# Single and paired swaps in a nanobody against an HTH arsR-type protein

The target is an HTH arsR-type domain-containing protein from the TACK group of archaea, and the sequence used may be one domain of it.

Target sequence: MKRGAWSLVEEALGSLGRLKIMRELLRNPRKARTRYSISRATGLKMEDVKAHLETLTEKGWVIQYPYKPRTYRPNMENRLVKLLKQFIEEVERSEAKGPPA

Starting nanobody, numbered sequentially along the chain: QVQLQESGGGLVQAGGSLRLSCAASGRTSSIKVMGWFRQAPGKEREFVAAVTWSGETTYNADSVKGRFTISRDNAKNTVSLQMNSLKPEDTAVYYCAAERRYSMTEEKFDYWGQGTQVTVSS

This is the structural model for those sequences.
């Protein structure tokens, strides 16, 4: 059964931790990252990173690879992940121009 | 429910090639990843390769990288494994597997085929 698009977004990104993880992964979408690398980059605890990645993988925003240790990449086949990347780029472009006085 | 049927196994000389196929039937709309695992006698089953249902994202185990190619082309309910430069250590039963998530780890695969024997002679 198809769910509304906002429900999919809320389930994946309704946590500051999951948004931080997606931002970090989307800086280099082709680079597979371990939980440890993500934890260091985001400041999130390893247990929280593990739980967030399980949710993101279940919801189709992240792909888990069978390396040991496991590695993760953003799922660039997911249209919502592509849109999130574009959104992040726009936010960063706006910051580079500087805020209005 | 999803049913998986492998084909294309057999006996081949070292250096030769084989192409395995896996046909999926049933509720295939739920499948997100398909892959191949293999098990040699007396060894644990190991991951070989996987591909997303769209065919866009693939991953190969290091032991077969550059020699095996997984694809999902032209037959949307079929996944193929092209095996080139075969070695005696590639001898195993090859299992097709499918899952409903984007995890390429063995414990996440929900559906499994019966297996097809590949034997590589020296």
């Amino acid at each position: 059964m198809k769910r509304g698009a906002w429900s999919l977004v809320e389930e994946a990104l309704g946590s500051l931790g999951r948004l931080k993880i997606m931002r970090e992964l989307l800086r280099n979408p082709r680079k597979a990252r371990t939980r440890y690398s993500i934890s260091r980059a985001t400041g999130l605890k390893m247990e929280d990173v593990k739980a967030h990645l399980e949710t993101l993988t279940e919801k189709g925003w992240v792909i888990q690879y069978p390396y040991k240790p496991r590695t993760y990449r953003p799922n660039m086949e997911n249209r919502l992940v592509k849109l999130l990347k574009q959104f992040i780029e726009e936010v960063e472009r706006s910051e580079a121009k500087g805020p209005p006085a | 429910q999803v049913q998986l049927q492998e084909s294309g196994g057999g006996l081949v000389q070292a250096g030769g090639s084989l192409r395995l196929s896996c046909a999926a039937s049933g509720r295939t709309s739920s499948i997100k990843v398909m892959g191949w695992f293999r098990q040699a006698p007396g060894k644990e089953r190991e991951f070989v390769a996987a591909v997303t249902w769209s065919g866009e994202t693939t991953y190969n185990a290091d032991s077969v990288k550059g020699r095996f190619t997984i694809s999902r082309d032209n037959a949307k309910n079929t996944v193929s494994l092209q095996m080139n430069s075969l070695k005696p250590e590639d001898t195993a039963v090859y299992y097709c597997a499918a899952e409903r998530r984007y995890s390429m780890t063995e414990e996440k695969f929900d559906y499994w085929g019966q297996g097809t024997q590949v034997t590589v002679s020296s």

Every structure and every binding effect described here is computed from models; none has been measured.

## 1. Y59R

The first candidate carries Y59R, in CDR2 of the binder. It is predicted to bind much worse than the starting design, which remains the incumbent. Tyr59 lays its ring against the target's Tyr65, Pro66 and Tyr67, where a strand runs into a loop. The model with Arg59 is too uncertain for its contacts to be read. A likely reason is that a charged, non-aromatic chain is a poor substitute for a ring on this aromatic and proline-rich surface.

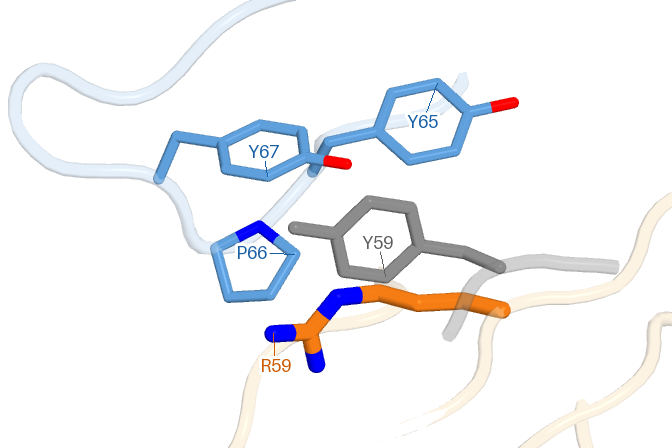
Close-up of Y59R with the target's Tyr65, Pro66 and Tyr67; the old side chain is gray, the new one orange and the target's residues blue. Only one of the repeated predictions is pictured each time, with dashes for its possible hydrogen bonds; a bond that most other predictions lack is treated as absent in the text.

## 2. Y59S and E107L

Two swaps come together here: Y59S in CDR2 and E107L in CDR3. The pair is predicted to bind much worse, and the incumbent stays. In the incumbent, Tyr59 covers the target's Tyr65, Pro66 and Tyr67, while Glu107 forms a salt bridge with the target's Arg70. Neither new residue is placed reliably. Serine offers no ring and leucine no charge, so both losses may matter, but the pair cannot show how much each contributes.

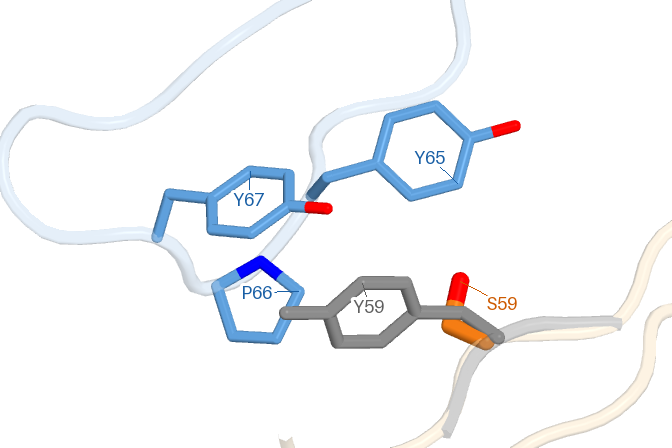
Close-up of Y59S, laid onto the earlier design's pose, with the target's Tyr65, Pro66 and Tyr67.

## 3. M104F

M104F exchanges a flexible side chain in CDR3 for an aromatic one. The candidate is predicted to bind worse than the incumbent, which is kept. Met104 sits against the target's Tyr65 and Pro66, and its backbone pairs with the backbone of Gln64 in the target's strand. Phe104 keeps all of this and also reaches the target's Ile63. The contacts therefore don't explain the drop; a bulkier, stiffer side chain may simply fit less comfortably.

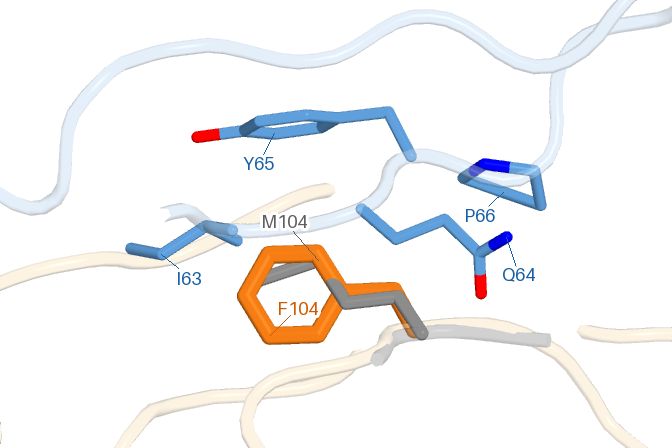
Close-up of M104F with the target's Ile63, Gln64, Tyr65 and Pro66.

## 4. S54G

In CDR2, S54G removes a side chain that faces the target's Glu77. Predicted binding is worse, so the incumbent is unchanged. Ser54 hydrogen-bonds to Glu77 through its side chain. Gly54 does so through its backbone instead, and the backbone of the binder's Glu56 adds another such bond, but the binder's Thr57 loses its side-chain hydrogen bond to the same glutamate. The probable cost is the loss of hydroxyl groups serving an acidic residue, which the backbone bonds don't fully repay.

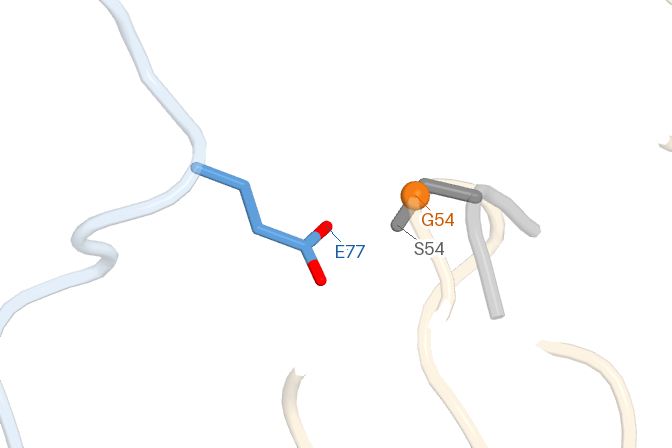
Close-up of S54G with the target's Glu77.

## 5. Y102S and M104F

This candidate combines Y102S with M104F, both in CDR3. It is predicted to bind much worse, and the incumbent carries on. Tyr102 rests on the target's Gly60, Ile63 and Asn75 and shares a backbone pairing with Gln64; Met104 pairs with Gln64 too and covers Tyr65 and Pro66. The new loop can't be positioned with confidence. M104F alone gives a smaller predicted loss, so losing the large tyrosine side chain probably adds to the damage, though the two effects may not simply sum.

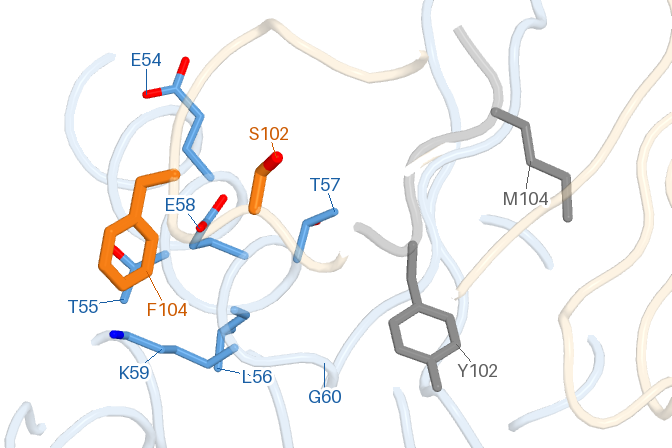
Close-up of M104F and Y102S, laid onto the earlier design's pose, with target residues including Thr57, Glu58 and Gly60.

## 6. Y102E

Y102E puts an acid at the CDR3 position just discussed, this time alone. The prediction is much worse binding, and the incumbent holds its place. The tyrosine's packing on the target's Gly60, Ile63 and Asn75 is the contact at stake, along with the backbone pairing to Gln64. With Glu102 the model gives no dependable placement. Glutamate has no ring to cover this patch and brings a charge beside the greasy Ile63, which plausibly accounts for the result.

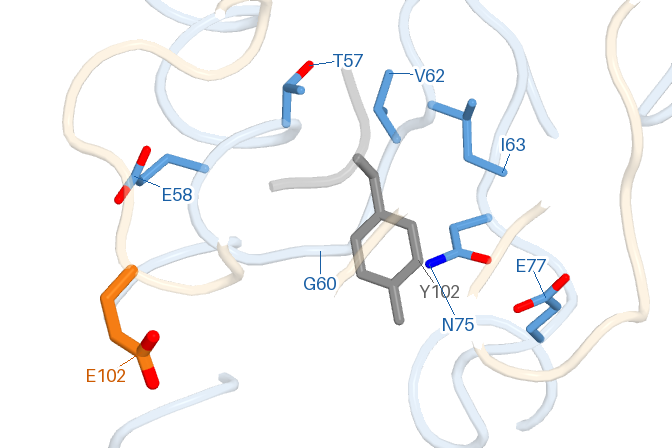
Close-up of Y102E, laid onto the earlier design's pose, with target residues including Gly60, Ile63 and Asn75.

## 7. T105P

The swap is T105P, in CDR3. Its candidate is predicted to bind much worse than the incumbent, which goes forward unaltered. Thr105 packs on the target's Gln64, Pro66 and Arg70, next to the stretch where the loop pairs with the target's strand. No trustworthy position emerges for Pro105. Proline restricts the backbone, so it may disturb the loop shape that its neighbours need.

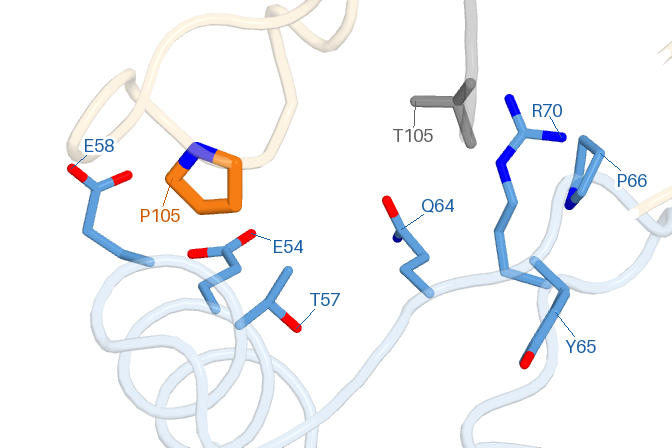
Close-up of T105P, laid onto the earlier design's pose, with target residues including Gln64, Pro66 and Arg70.

## 8. M104V

M104V shortens the CDR3 side chain that lies over the target's Tyr65 and Pro66. Binding is predicted to be much worse, and the incumbent is retained. The methionine also pairs through its backbone with Gln64 of the target, and the modelled valine can't be placed well enough to tell whether either interaction survives. Valine is hydrophobic too, so greasiness alone seems insufficient here; its shorter, branched chain probably covers less of the surface.

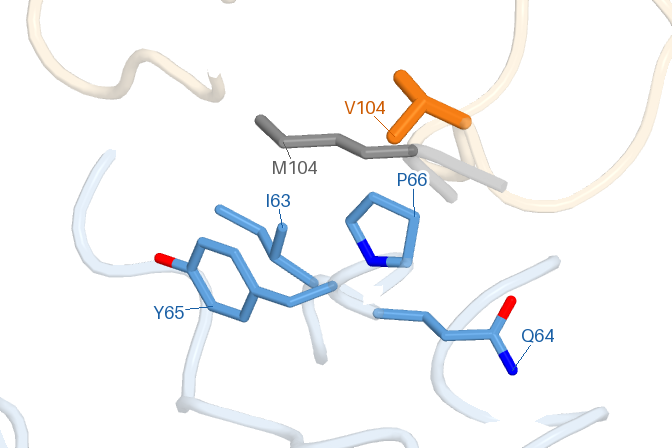
Close-up of M104V with the target's Ile63, Gln64, Tyr65 and Pro66.

## 9. S54R and Y102G

S54R in CDR2 is paired with Y102G in CDR3. Together they are predicted to bind much worse, leaving the incumbent in place. Ser54 hydrogen-bonds to the target's Glu77, and Tyr102 packs on Gly60, Ile63 and Asn75. Neither replacement has a reliable modelled position. Arginine could in principle suit an acidic partner, but glycine removes the whole tyrosine side chain, a likely contributor to the loss. The pair leaves the effect of S54R itself unknown.

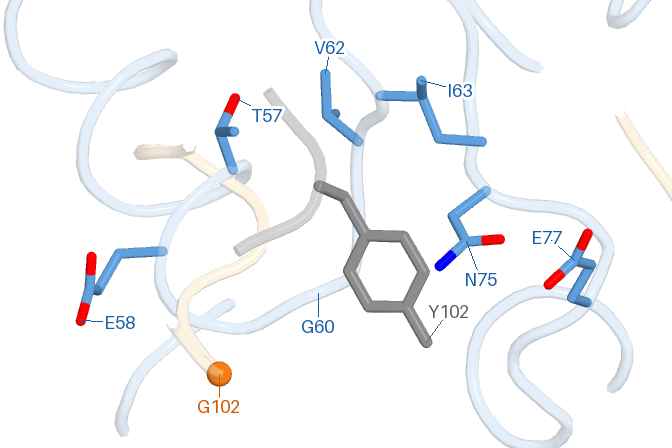
Close-up of Y102G, laid onto the earlier design's pose, with target residues including Gly60, Ile63 and Asn75.

## 10. S103V

S103V replaces a small polar residue in CDR3 with a hydrophobic one. The candidate is predicted to bind worse, and the incumbent remains. Ser103 both touches the target's Gln64 and hydrogen-bonds to it. Val103 keeps the touch but not the hydrogen bond, and the neighbouring Met104 loses its packing on the target's Pro66. Valine can't satisfy a polar glutamine through its side chain, which is the likeliest source of the loss.

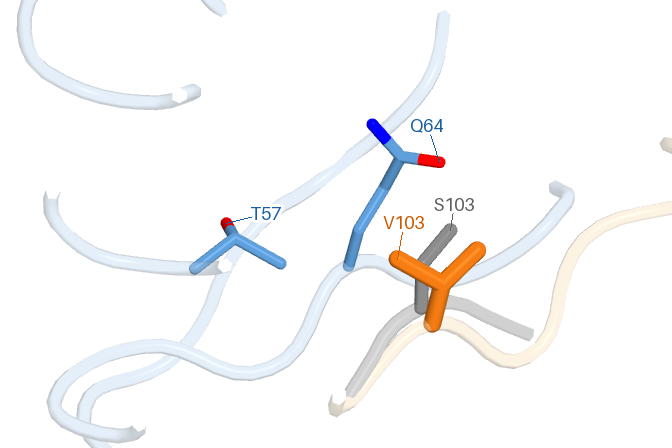
Close-up of S103V with the target's Thr57 and Gln64.

## 11. E56L and R101T

Here E56L in CDR2 accompanies R101T in CDR3. The pair is predicted to bind better than the incumbent and replaces it, so both swaps carry forward. Glu56 sits close to the target's Glu77, one negative charge facing another; Leu56 still packs there without the charge. Thr101, like Arg101 before it, packs on the target's Glu58. Around Gln64, Ser103 trades its side-chain hydrogen bond and packing for a backbone hydrogen bond, and Met104 loses its backbone pairing. Relief of the charge clash is a reasonable explanation, but the two swaps aren't separated.

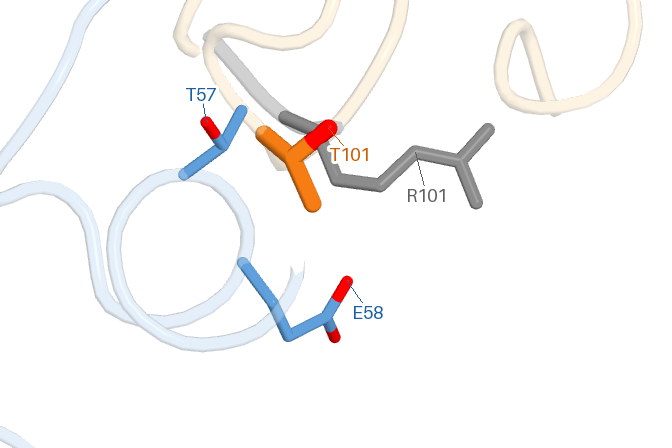
Close-up of R101T with the target's Thr57 and Glu58.

## 12. S54A and T58G

Both swaps in this candidate, S54A and T58G, lie in CDR2. It is predicted to bind worse than the new incumbent, which stands. Ser54's hydrogen bond to the target's Glu77 disappears, and Ala54 makes only marginal contact with that residue. Position 58 grazes the target's Tyr65 before and after. The missing hydroxyl at position 54 is the more visible change, but T58G may also contribute.

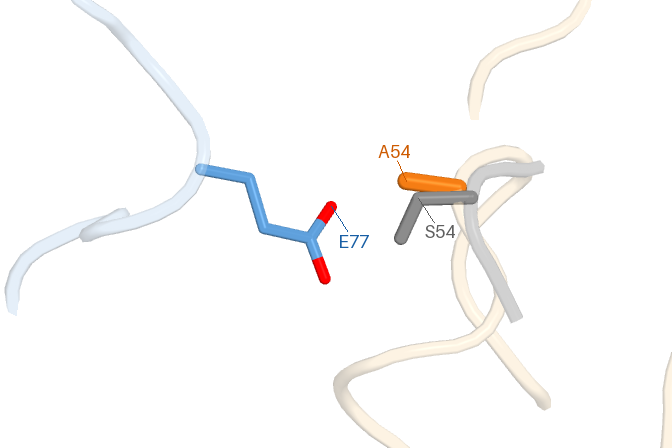
Close-up of S54A with the target's Glu77.

## 13. T105A

T105A trims the CDR3 residue to a methyl group. This candidate is predicted to bind better, becoming the incumbent with Ala105 on board. In the previous incumbent, Thr105 hydrogen-bonds to the target's Gln64; Ala105 packs on Arg70 instead. Nearby, Ser103 regains its side-chain hydrogen bond to Gln64 and its packing there, giving up its backbone one, while Tyr102 gains a backbone pairing with the target's Thr57. The smaller residue may let its neighbours settle more favourably.

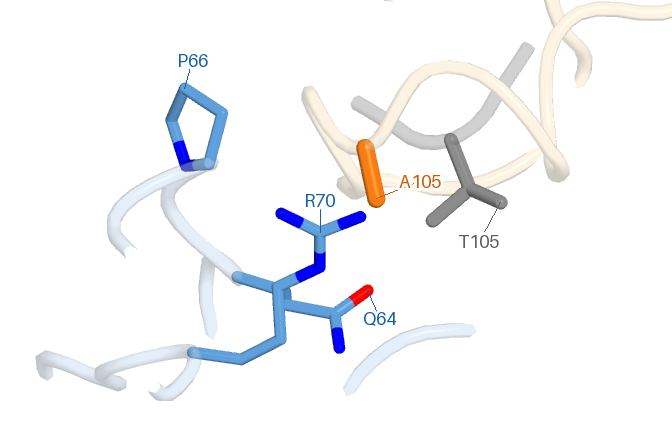
Close-up of T105A with the target's Gln64, Pro66 and Arg70.

## 14. T58S and E99T

T58S in CDR2 and E99T in CDR3 are made together. The candidate is predicted to bind better and takes over as the incumbent, carrying both swaps. Neither position has a steady contact with the target, before or after, so the interface doesn't explain the gain. Nor can it be assigned to one swap.

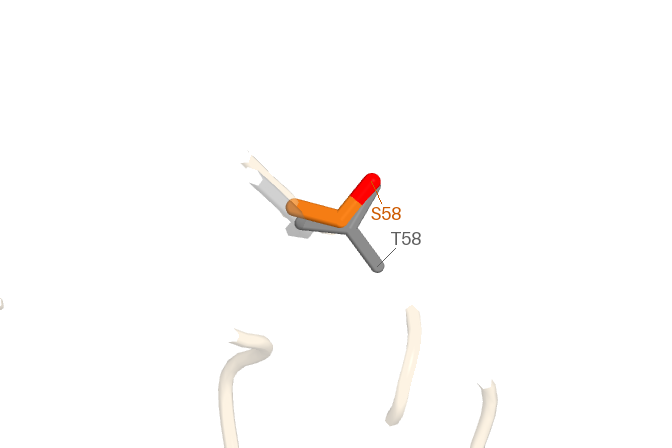
Close-up of T58S, with no target residue close enough to be drawn.

## 15. T101V

At position 101 in CDR3, T101V swaps a hydroxyl for a methyl group. Predicted binding is about the same, and the incumbent is kept. Thr101 uses its side chain to hydrogen-bond to the backbone of the target's Thr57; Val101 gives that up and packs on the target's Glu58. The new packing probably offsets the lost polar contact.

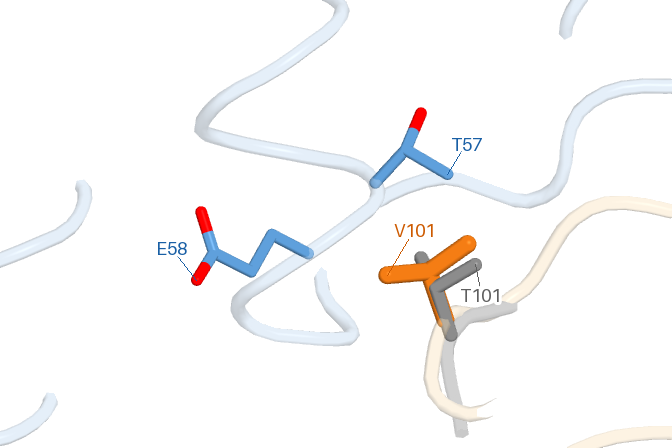
Close-up of T101V with the target's Thr57 and Glu58.

## 16. S103D and E106L

S103D and E106L alter two CDR3 positions at once. They are predicted to bind much worse, and the incumbent is not displaced. Asp103 retains the hydrogen bond and packing with the target's Gln64 and adds a salt bridge with Arg70. However, Glu107 loses its own salt bridge with Arg70, Ala105 its packing there, and Tyr59 its hydrogen bond to the target's Tyr67. Leu106 also lacks the slight contact Glu106 has with Arg70. The new acid seems to compete for Arg70 rather than add to its contacts, though the pair hides each swap's share.

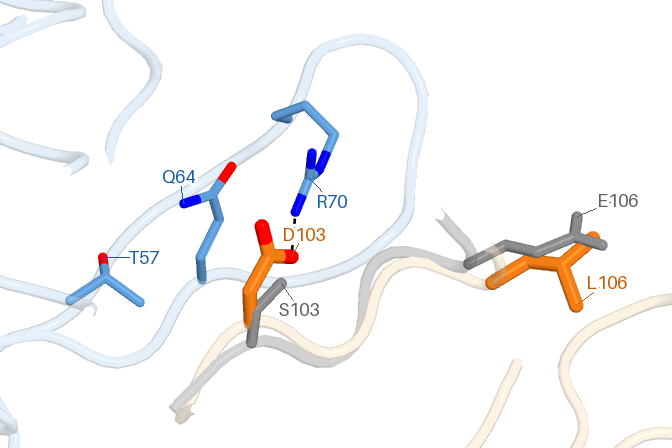
Close-up of S103D and E106L with the target's Thr57, Gln64 and Arg70.

## 17. T52V and S103P

T52V, in CDR2, joins S103P, in CDR3. The result is predicted to bind much worse, and the incumbent persists. Thr52 hydrogen-bonds to and packs on the target's Glu77, while Ser103 does the same with Gln64. The model is unsure where either replacement lies. Neither new side chain can hydrogen-bond, a plausible shared weakness, but their separate effects remain unknown.

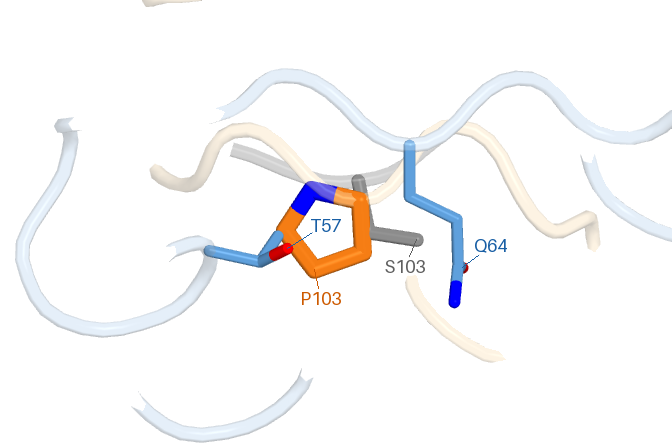
Close-up of S103P with the target's Thr57 and Gln64.

## 18. T52N and Y102N

This candidate brings asparagine to both CDR2 and CDR3, as T52N and Y102N. It is predicted to bind much worse than the incumbent, which is retained. Asn52 keeps the hydrogen bond to the target's Glu77 but not the packing. Asn102 keeps its backbone pairing with Gln64 and its contact with Ile63 but leaves Gly60, and Tyr59 loses its hydrogen bond to the target's Tyr67. Asparagine's smaller, polar side chain is probably a weak replacement for tyrosine, although T52N may share the blame.

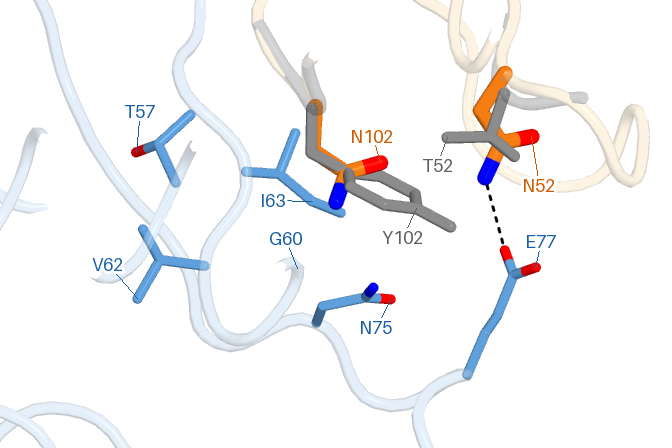
Close-up of Y102N and T52N with target residues including Gly60, Ile63 and Glu77.

## The best design

The best design is the candidate from trial 14, carrying E56L, R101T, T105A, T58S and E99T. It is predicted to bind far better than the starting nanobody, with a confidently modelled interface.

Final sequence: QVQLQESGGGLVQAGGSLRLSCAASGRTSSIKVMGWFRQAPGKEREFVAAVTWSGLTSYNADSVKGRFTISRDNAKNTVSLQMNSLKPEDTAVYYCAATRTYSMAEEKFDYWGQGTQVTVSS

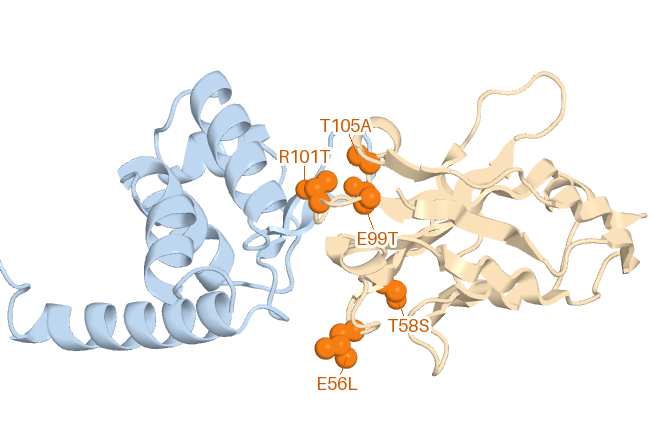
The whole final complex, with the target pale blue, the binder pale orange and the side chains that differ from the start shown as orange spheres.

## What this target wants from a binder

The predictions favor aromatic side chains at binder positions 59 and 102. Tyr59 covers the target's Tyr65, Pro66 and Tyr67, and Tyr102 covers Gly60 and Ile63. Every replacement tried at either position is predicted to be much worse, with Y59R and Y102E showing this on their own. Between them in space, Met104 is best left alone: phenylalanine costs something and valine much more.

Opposite the target's Glu77, small hydroxyl residues look best. S54G alone weakens predicted binding, and Thr52 changes fail only in pairs, so that case is less certain. Avoid an acid at position 56; leucine appears in the improved design, though it arrived with R101T.

Facing the target's Gln64, Ser103 should stay small and able to hydrogen-bond, since valine is predicted to be worse. Position 105 favors alanine over threonine and tolerates proline badly. Position 101 accepts threonine or valine about equally. Glu107 suits the positive charge of the target's Arg70, but its removal was tried only alongside Y59S, and a second acid nearby, at 103, comes with a large predicted loss in a pair.

Finally, the gain from T58S and E99T is a reminder that some predicted improvements have no explanation in the contacts.